Designing a nanobody against a HicB-like antitoxin

The target is a protein from Hyphomicrobiales containing a HicB-like domain, of the kind found in the antitoxins of bacterial toxin-antitoxin systems.

Target sequence: MKHFVGIVEKEPGSLWSIWFPDCPGCTTAAEDFETAVGQAKDALRLWVDAAADDGGAVILPRTLDQLRTDPAVLEALAQGHAAILVPLIQESGRSVRANISLDAGLLQSIDMAAKARGLTRSAFLASAAREKILAEV

The starting binder is a 118-residue nanobody: EVQLVESGGGLVQPGGSLRLSCTASGMNIRKVTSGWYRQAPGNQRELAATINVLGTTKYADSVKGRFTISRDKNTVYLQMNSLKPEDTAVYYCHLEKPLSPTTRDEYWGQGTQVTVSS

Structure prediction before any mutation:
């Protein structure tokens, strides 16, 4: 699984900002850090999907060691901003059938939670799996 | 090379509608923040609407509820409803590729005239 370095910036009176040195134009901003990180994960996926549609070269993320020589990254780190690793999960955009077995009580709870959110079982499970895959250990 | 071509401007009555289009070549609009700025005679160019990579929109207070920005792969749109004489301006397509909080690449169209008068 690819990981991209994101630079996290916060100035007094401004939003939390995250930008990706290897994905020019991919930025997010939000009022709190956890929201900004969640949006950054989604923005990264959308940006990489758009880049793939352009028929361009495969995006190979630089490591933080490599990025420390990039002038924009060097300046951000010198100002005391943080760097985080953001995992990328790319979807093919095509659904395939999968068979799974779950505890019956859990499945009922899944269906109730999905319905409360206006989601199908599949959409709820996909969302939950993505969250789990992207969460810290 | 990035090129922006606006269309859809023109003369319209107050209360009417127009839909502006901006087609980009050399750049995928979904990878950048895109938007529309406008400049009335004698005024500074001002933001009307933007849409970022996530699809999050921002609007100037003067156009909220009347203008809607949207986009597809290579085109950004501005749907302008309930037009007022105050909306008369040259409308410029703008793409912004932020590279850091302090550095960005910007691209501007040549502009399309919108005139709202009876």
């Amino acid at each position: 699984m690819k990981h991209f370095v994101g630079i996290v910036e916060k100035e007094p009176g401004s939003l939390w900002s995250i930008w990706f040195p290897d994905c020019p134009g991919c930025t997010t901003a939000a009022e709190d850090f956890e929201t900004a990180v969640g949006q950054a994960k989604d923005a990264l996926r959308l940006w990489v999907d758009a880049a793939a549609d352009d028929g361009g070269a495969v995006i190979l993320p630089r490591t933080l060691d490599q990025l420390r020589t990039d002038p924009a990254v060097l300046e951000a780190l010198a100002q005391g901003h943080a760097a985080i690793l953001v995992p990328l999960i790319q979807e093919s955009g095509r659904s395939v059938r999968a068979n799974i077995s779950l505890d019956a009580g859990l499945l009922q709870s899944i269906d109730m939670a999905a319905k409360a959110r206006g989601l199908t079982r599949s959409a709820f499970l996909a969302s939950a799996a993505r969250e789990k895959i992207l969460a810290e250990v | 090379e990035v090129q922006l071509v606006e269309s859809g401007g023109g003369l319209v009555q107050p209360g009417g509608s127009l839909r502006l289009s901006c087609t980009a070549s050399g750049m995928n609009i979904r990878k950048v923040t895109s938007g529309w700025y406008r400049q009335a005679p004698g005024n500074q160019r001002e933001l009307a609407a933007t849409i970022n990579v996530l699809g999050t929109t921002k609007y100037a207070d003067s156009v909220k509820g009347r203008f809607t920005i949207s986009r597809d792969k290579n085109t950004v749109y501005l749907q302008m409803n309930s037009l007022k004489p105050e909306d008369t301006a040259v409308y410029y397509c703008h793409l912004e590729k932020p590279l850091s909080p302090t550095t960005r690449d910007e691209y501007w169209g040549q502009g399309t005239q919108v005139t709202v008068s009876s």

The site on the target combines a helical stretch from Gln39 to Asp54, strands carrying Glu9, Ser17, Trp19, Thr27 and Thr28, and a loop from Pro24 to Cys26. Numbering is sequential along each chain rather than by an antibody scheme. All structures, and all judgments of whether binding rises, falls or holds, are computed rather than measured. Every substitution is in the binder, and each round modifies the current lead, initially the starting design.

1. What follows from changing arginine 30 to serine, leucine 99 to valine and proline 101 to threonine? The set is predicted to be strongly deleterious, leaving no reliable pose. In the lead, Arg30 in CDR1 forms a salt bridge with target Asp53, which serine cannot reproduce. In CDR3, Leu99 rests on target Pro24 and Pro101 on target Glu9 and Trp19. Disturbing any of these could be responsible.

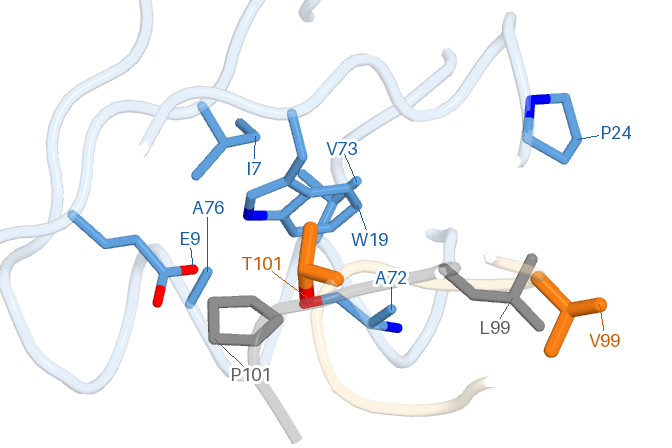
Proline 101 to threonine and leucine 99 to valine, overlaid on the earlier pose near target Trp19 and Pro24, with old side chains gray, new ones orange and target residues blue. These views use one predicted model apiece and draw its polar contacts as dashes; only those that persist from model to model count as bonds in the text.

2. How does the binder fare with valine 53 to isoleucine, leucine 54 to tyrosine and lysine 97 to aspartate? It is far less likely to bind, by the model, which cannot place it confidently. In CDR2, the original Val53 only grazes the target, while Leu54 fits against target Thr28, Gln39, Asp42 and Ala43. Tyrosine may be too bulky there, and aspartate offers target Pro24 less hydrocarbon than Lys97 does.

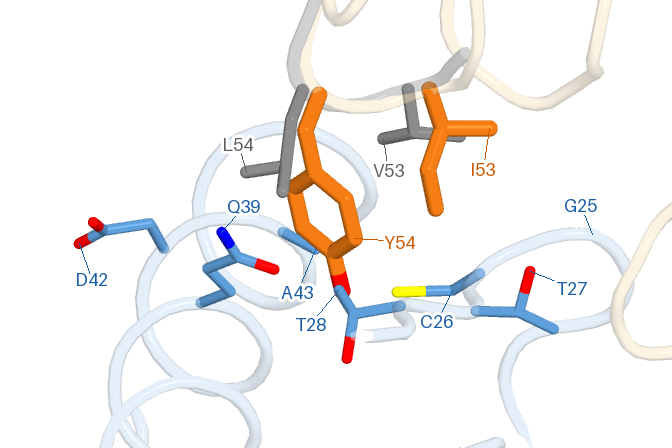
Leucine 54 to tyrosine and valine 53 to isoleucine, overlaid on the earlier pose near target Gln39 and Ala43.

3. What about leucine 54 to phenylalanine, lysine 97 to glycine and proline 98 to leucine? These are predicted to diminish binding sharply, and no dependable complex emerges. The lead's Pro98 touches target Gly25 and Thr27, with a backbone hydrogen bond to Gly25. Adding glycine and removing proline could loosen CDR3, while the ring at 54 may crowd the target helix.

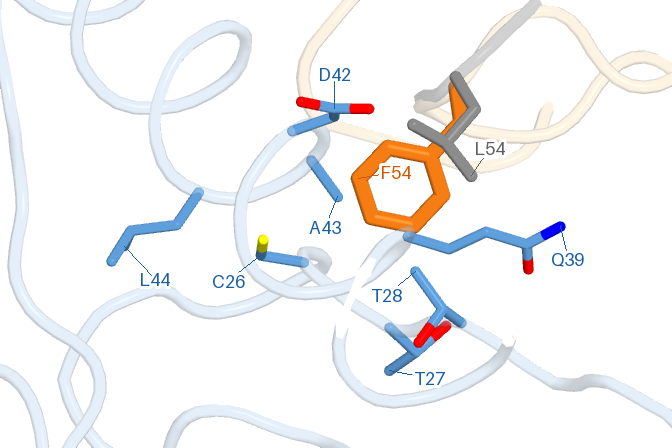
Leucine 54 to phenylalanine, overlaid on the earlier pose near target Thr28, Gln39 and Asp42.

4. What happens with valine 53 to isoleucine and lysine 97 to glutamine? The pair is predicted to be beneficial and becomes the current lead. Isoleucine's extra carbon brings it against target Cys26 and Leu46. Glutamine keeps the contact with target Pro24 and hydrogen-bonds to its backbone. Together these gains apparently outweigh losing binder Lys31's backbone hydrogen bond to target Trp47 and binder Ser100's contact with target Trp19.

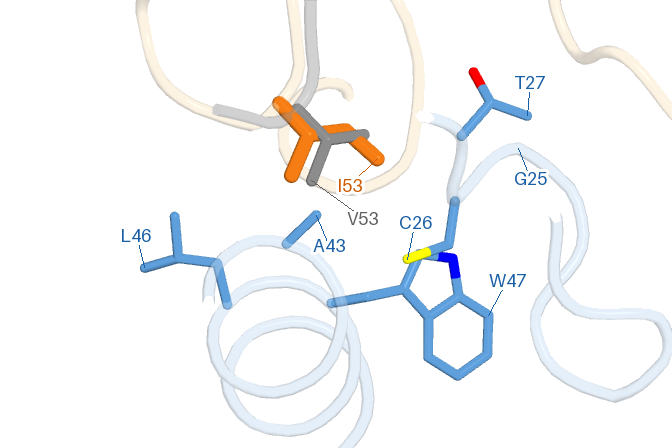
Valine 53 to isoleucine, near target Cys26, Leu46 and Trp47.

5. How do valine 32 to proline, isoleucine 53 to leucine and proline 101 to leucine affect binding? They are predicted to be severely deleterious, with the binder's position left uncertain. The lead's Val32 only brushes target Gly25, but proline could distort CDR1. The two leucines may also reshape the fit of Ile53 against target Cys26 and Leu46, and of Pro101 against target Glu9, Trp19 and Ala76.

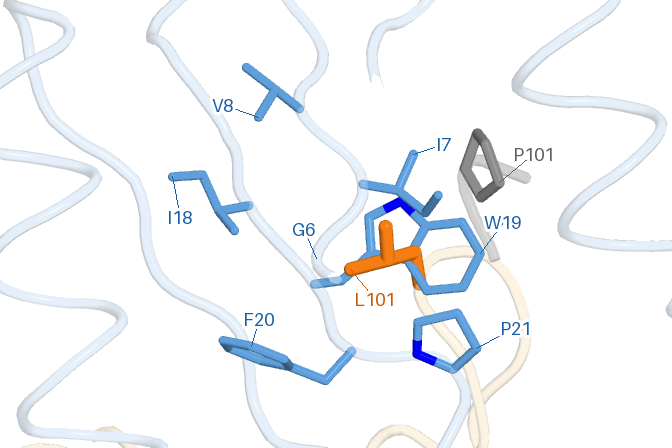
Proline 101 to leucine, overlaid on the earlier pose near target Ile7 and Trp19.

6. What is the effect of leucine 54 to valine, serine 100 to aspartate and threonine 102 to arginine? The combination is predicted to diminish binding. Val54 keeps target Asp42 and Ala43 but trades Gln39 for Leu46. Position 100 shifts from target Ala72 to Trp19, and Arg102 replaces a hydrogen bond to target Glu75 with a salt bridge to Glu9. That bridge may not compensate for shortening residue 54 and placing an acid on an aromatic ring.

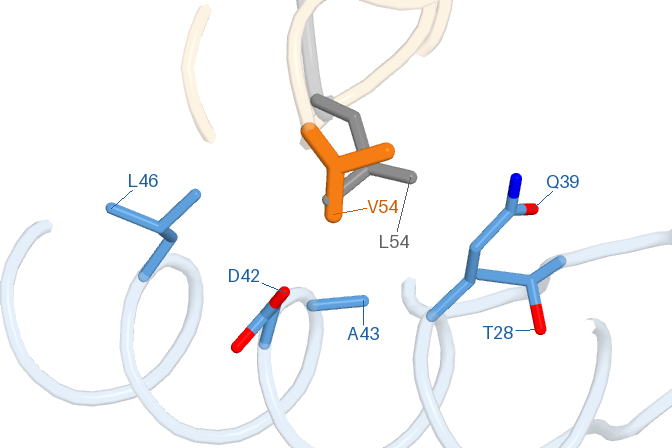
Leucine 54 to valine, near target Gln39, Asp42, Ala43 and Leu46.

7. What comes of isoleucine 53 to lysine with proline 101 to tryptophan? Binding becomes much less likely, by the model, and no convincing arrangement is found. Lysine would bring a charge to the nonpolar target residues Cys26 and Leu46, and tryptophan may not fit where the compact proline meets target Trp19.

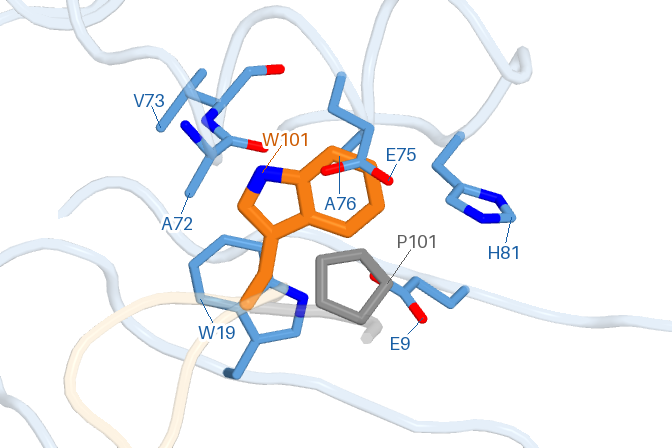
Proline 101 to tryptophan, overlaid on the earlier pose near target Glu9, Trp19 and Ala76.

8. How does the design respond to lysine 31 to leucine and glutamine 97 to glutamate? A steep drop in binding is predicted, with no trustworthy pose. The lead's Lys31 lies along target Trp47, Ala50 and Ala51 and pairs with target Asp54, a salt bridge leucine cannot form. Glutamate lacks glutamine's amide, the likely hydrogen-bond donor to the backbone of target Pro24.

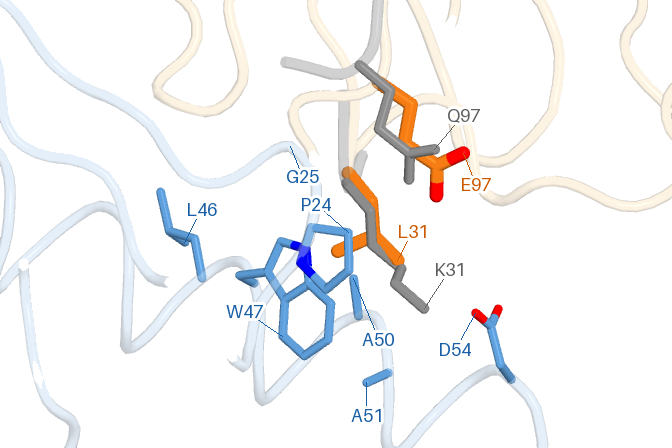
Lysine 31 to leucine and glutamine 97 to glutamate, overlaid on the earlier pose near target Asp54 and Pro24.

9. What do arginine 30 to tyrosine, leucine 54 to threonine and serine 100 to tyrosine do? They are predicted to be highly deleterious, and the binder cannot be placed with confidence. Arg30 only skims target Ala50 in this lead, so the other sites seem likelier causes. Threonine offers target Gln39, Asp42 and Ala43 less nonpolar surface, and Tyr100 may be crowded where serine meets target Ala72.

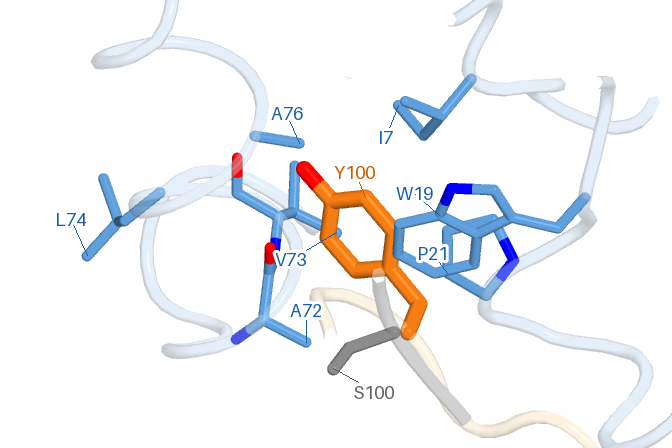
Serine 100 to tyrosine, overlaid on the earlier pose near target Trp19 and Ala72.

10. What results from arginine 30 to lysine, proline 98 to arginine and serine 100 to threonine? This set is predicted to boost binding and is carried forward. Lys30 stays marginal. Arg98 gives up the bond to target Gly25 but hydrogen-bonds through its backbone to target Thr27, while Thr100 leaves target Ala72 for Trp19, whose ring may suit the added methyl. Elsewhere, binder Lys73 gains a hydrogen bond to the backbone of target Asp53, Pro101 reaches target Ser17, and Ile53 exchanges target Cys26 and Leu46 for Ala43. The benefit may come from this overall resettling.

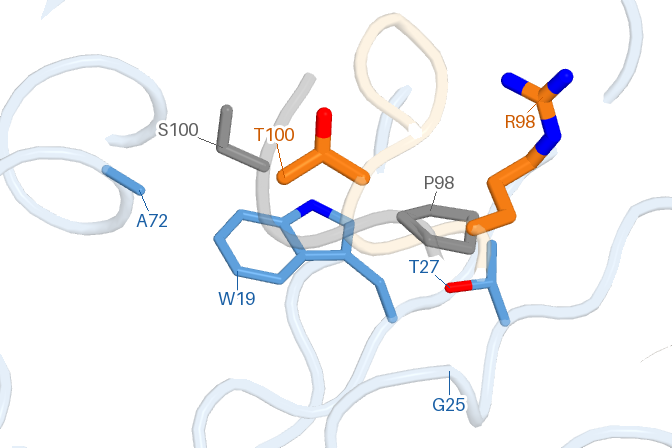
Proline 98 to arginine and serine 100 to threonine, near target Thr27 and Trp19.

11. What about isoleucine 29 to alanine, lysine 58 to glutamate and glutamine 97 to methionine? They are predicted to be neutral, so the lead stays. Positions 29 and 58 make no lasting target contact before or after. Gln97 no longer hydrogen-bonds in this lead, and the similarly sized methionine preserves its contact with target Pro24.

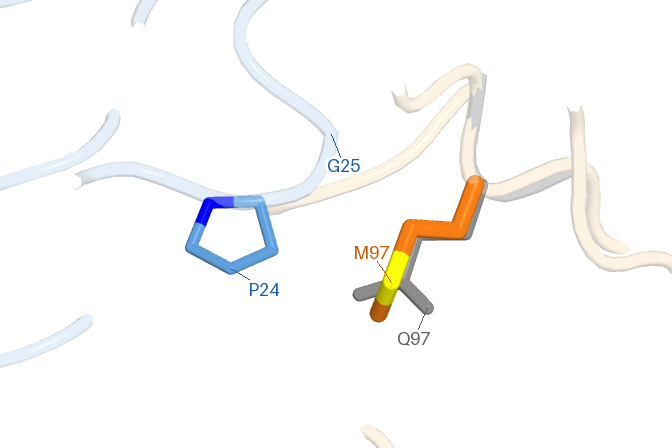
Glutamine 97 to methionine, beside target Pro24 and Gly25.

12. How do isoleucine 29 to alanine and glutamine 97 to methionine fare as a pair? Predicted binding is essentially unchanged, and neither is kept. Ala29 remains off the interface and Met97 again rests on target Pro24. Comparison with round 11 suggests that the charge at 58 matters little here.

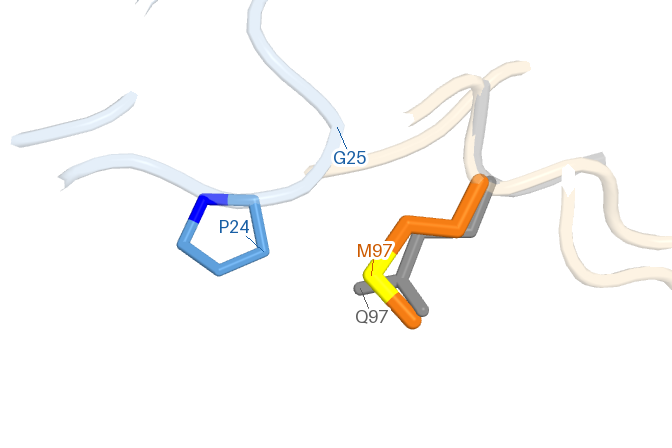
Glutamine 97 to methionine, with target Pro24 and Gly25 drawn.

13. What follows from threonine 33 to isoleucine and lysine 58 to glutamate? These are predicted to be neutral, and the lead stands. Neither position engages the target steadily with either side chain, which probably explains the tolerance.

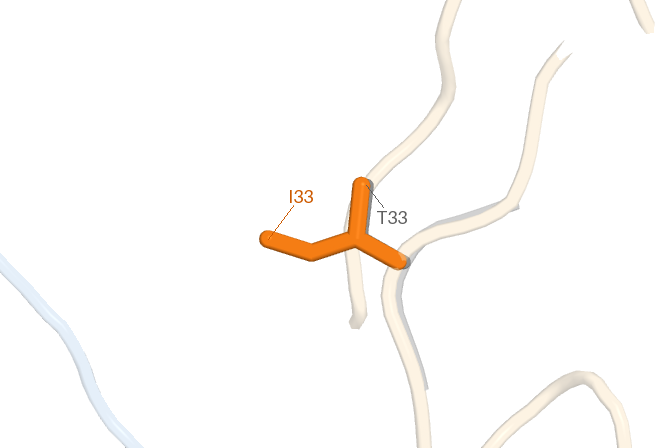
Threonine 33 to isoleucine, with no target residue near enough to draw.

14. What happens with isoleucine 53 to arginine, leucine 99 to methionine and proline 101 to asparagine? The variant is far less likely to bind, by the model, and lacks a credible pose. Arginine would put a bulky charge beside target Ala43. Methionine might still cover target Pro24, but asparagine removes the rigid ring lying against target Glu9, Ser17 and Trp19.

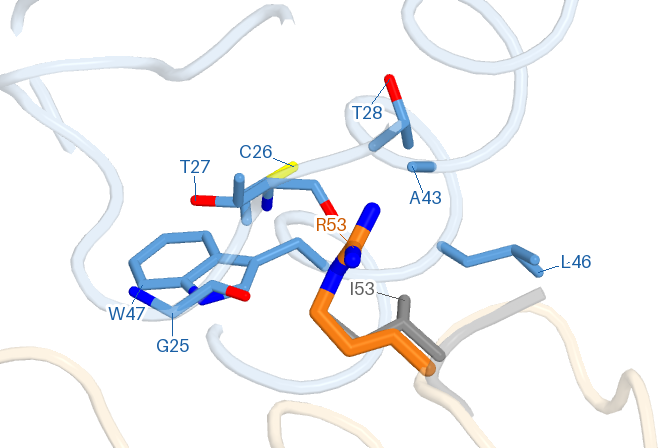
Isoleucine 53 to arginine, overlaid on the earlier pose near target Cys26, Ala43 and Leu46.

15. What is the effect of leucine 99 to tyrosine and proline 101 to leucine? They are predicted to be deleterious. Tyr99 still meets target Pro24, but Leu101 keeps only target Glu9, losing Ser17 and Trp19. Binder Arg98's backbone bond moves from target Thr27 to Gly25, and Ile53 regains target Cys26. The shift suggests that proline helps hold CDR3 against the target strands.

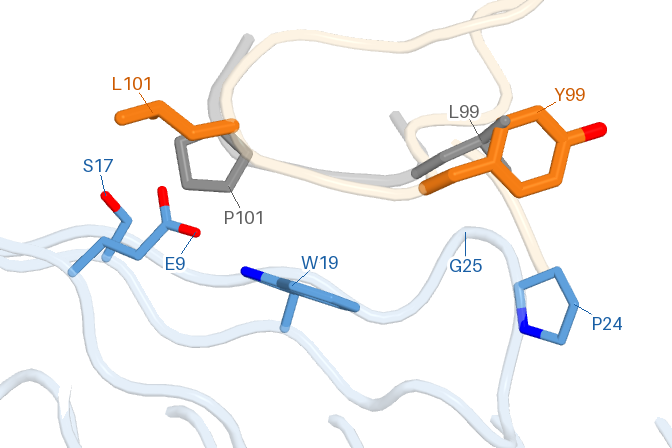
Proline 101 to leucine and leucine 99 to tyrosine, near target Glu9, Trp19 and Pro24.

16. How about arginine 98 to aspartate, threonine 100 to arginine and proline 101 to isoleucine? The three are predicted to diminish binding greatly. Arg100 keeps target Trp19, touches Ala76, forms salt bridges with Glu9 and Glu75, and hydrogen-bonds to Gln79. However, Asp98 touches target Thr27 without the backbone bond, and Ile101 retains only target Ser17. The new polar contacts apparently cannot make up for these losses.

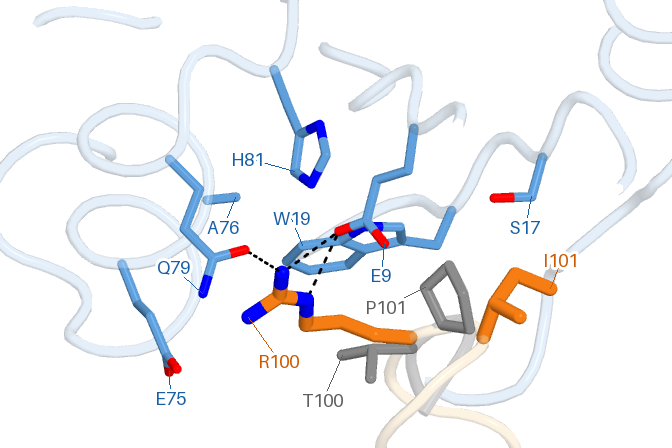
Threonine 100 to arginine and proline 101 to isoleucine, near target Glu9, Trp19 and Glu75.

17. What comes of isoleucine 29 to alanine, lysine 58 to glutamate and aspartate 105 to asparagine? The result is more likely to bind, by the model, and becomes the current lead. None of these positions holds a steady target contact before or after, so contacts do not explain the gain. The first two appeared in neutral rounds, which hints at Asn105 in CDR3, though it is not tested alone.

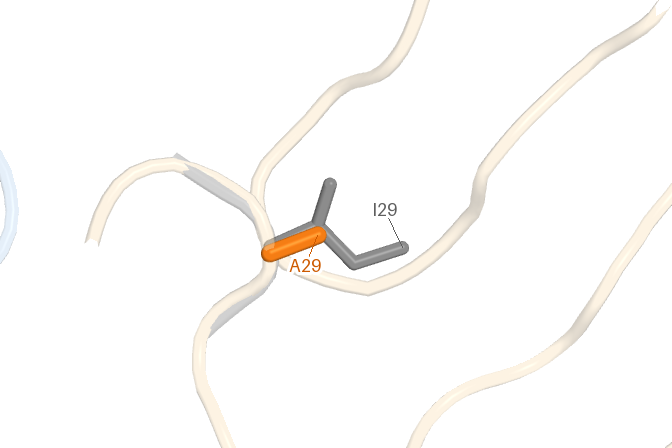
Isoleucine 29 to alanine, with no target residue within drawing range.

18. What do alanine 29 to isoleucine, lysine 31 to leucine and threonine 100 to serine do? They are predicted to be strongly deleterious. Ile29 stays off the interface and Ser100 still touches target Trp19. Leu31 keeps target Trp47, Ala50 and Ala51 but loses the salt bridge to Asp54, a plausible cause that also fits round 8. Binder Ile53 and Pro101 also lose target Ala43 and Ser17, respectively.

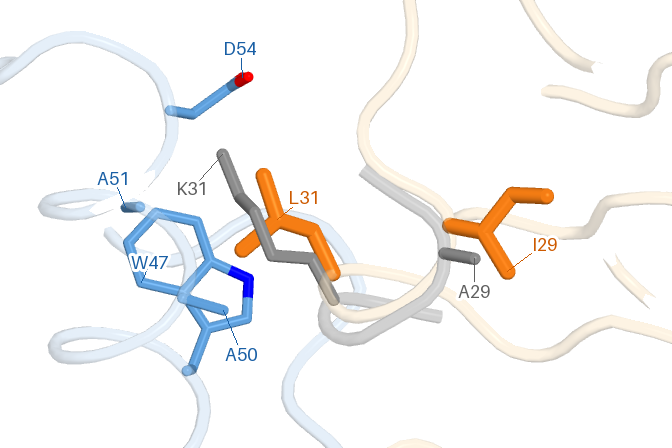
Lysine 31 to leucine and alanine 29 to isoleucine, with target Trp47, Ala50 and Asp54.

The best design is the lead from round 17, which also carries the substitutions of rounds 4 and 10. It is predicted to bind far better than the start, with a confidently modelled interface.

Final sequence: EVQLVESGGGLVQPGGSLRLSCTASGMNAKKVTSGWYRQAPGNQRELAATINILGTTEYADSVKGRFTISRDKNTVYLQMNSLKPEDTAVYYCHLEQRLTPTTRNEYWGQGTQVTVSS

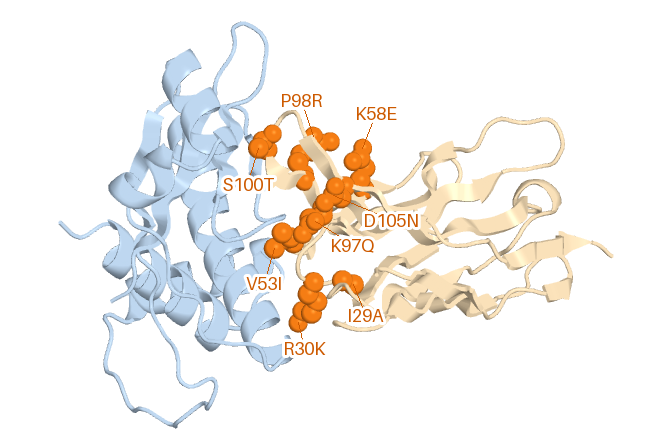
The final complex, with the target pale blue, the binder pale orange and side chains that differ from the start as orange spheres.

Along the target helix, the predictions favor hydrogen bonds and positive charge around target Asp54, supplied by binder Asn28, Lys31 and framework Lys73. They favor medium-sized aliphatic side chains near target Ala43, namely binder Ile53 and Leu54. In CDR3, they favor an uncharged glutamine or methionine at 97 and leucine at 99 against target Pro24, Arg98 with its backbone bonded to target Thr27, and compact Thr100 and Pro101 on target Trp19.

The predictions disfavor designs that replace Lys31, Leu54 or Pro101, put a positive charge at 53, or introduce acids at 97, 98 or 100. Because substitutions always come in groups, these preferences are inferred from patterns across rounds.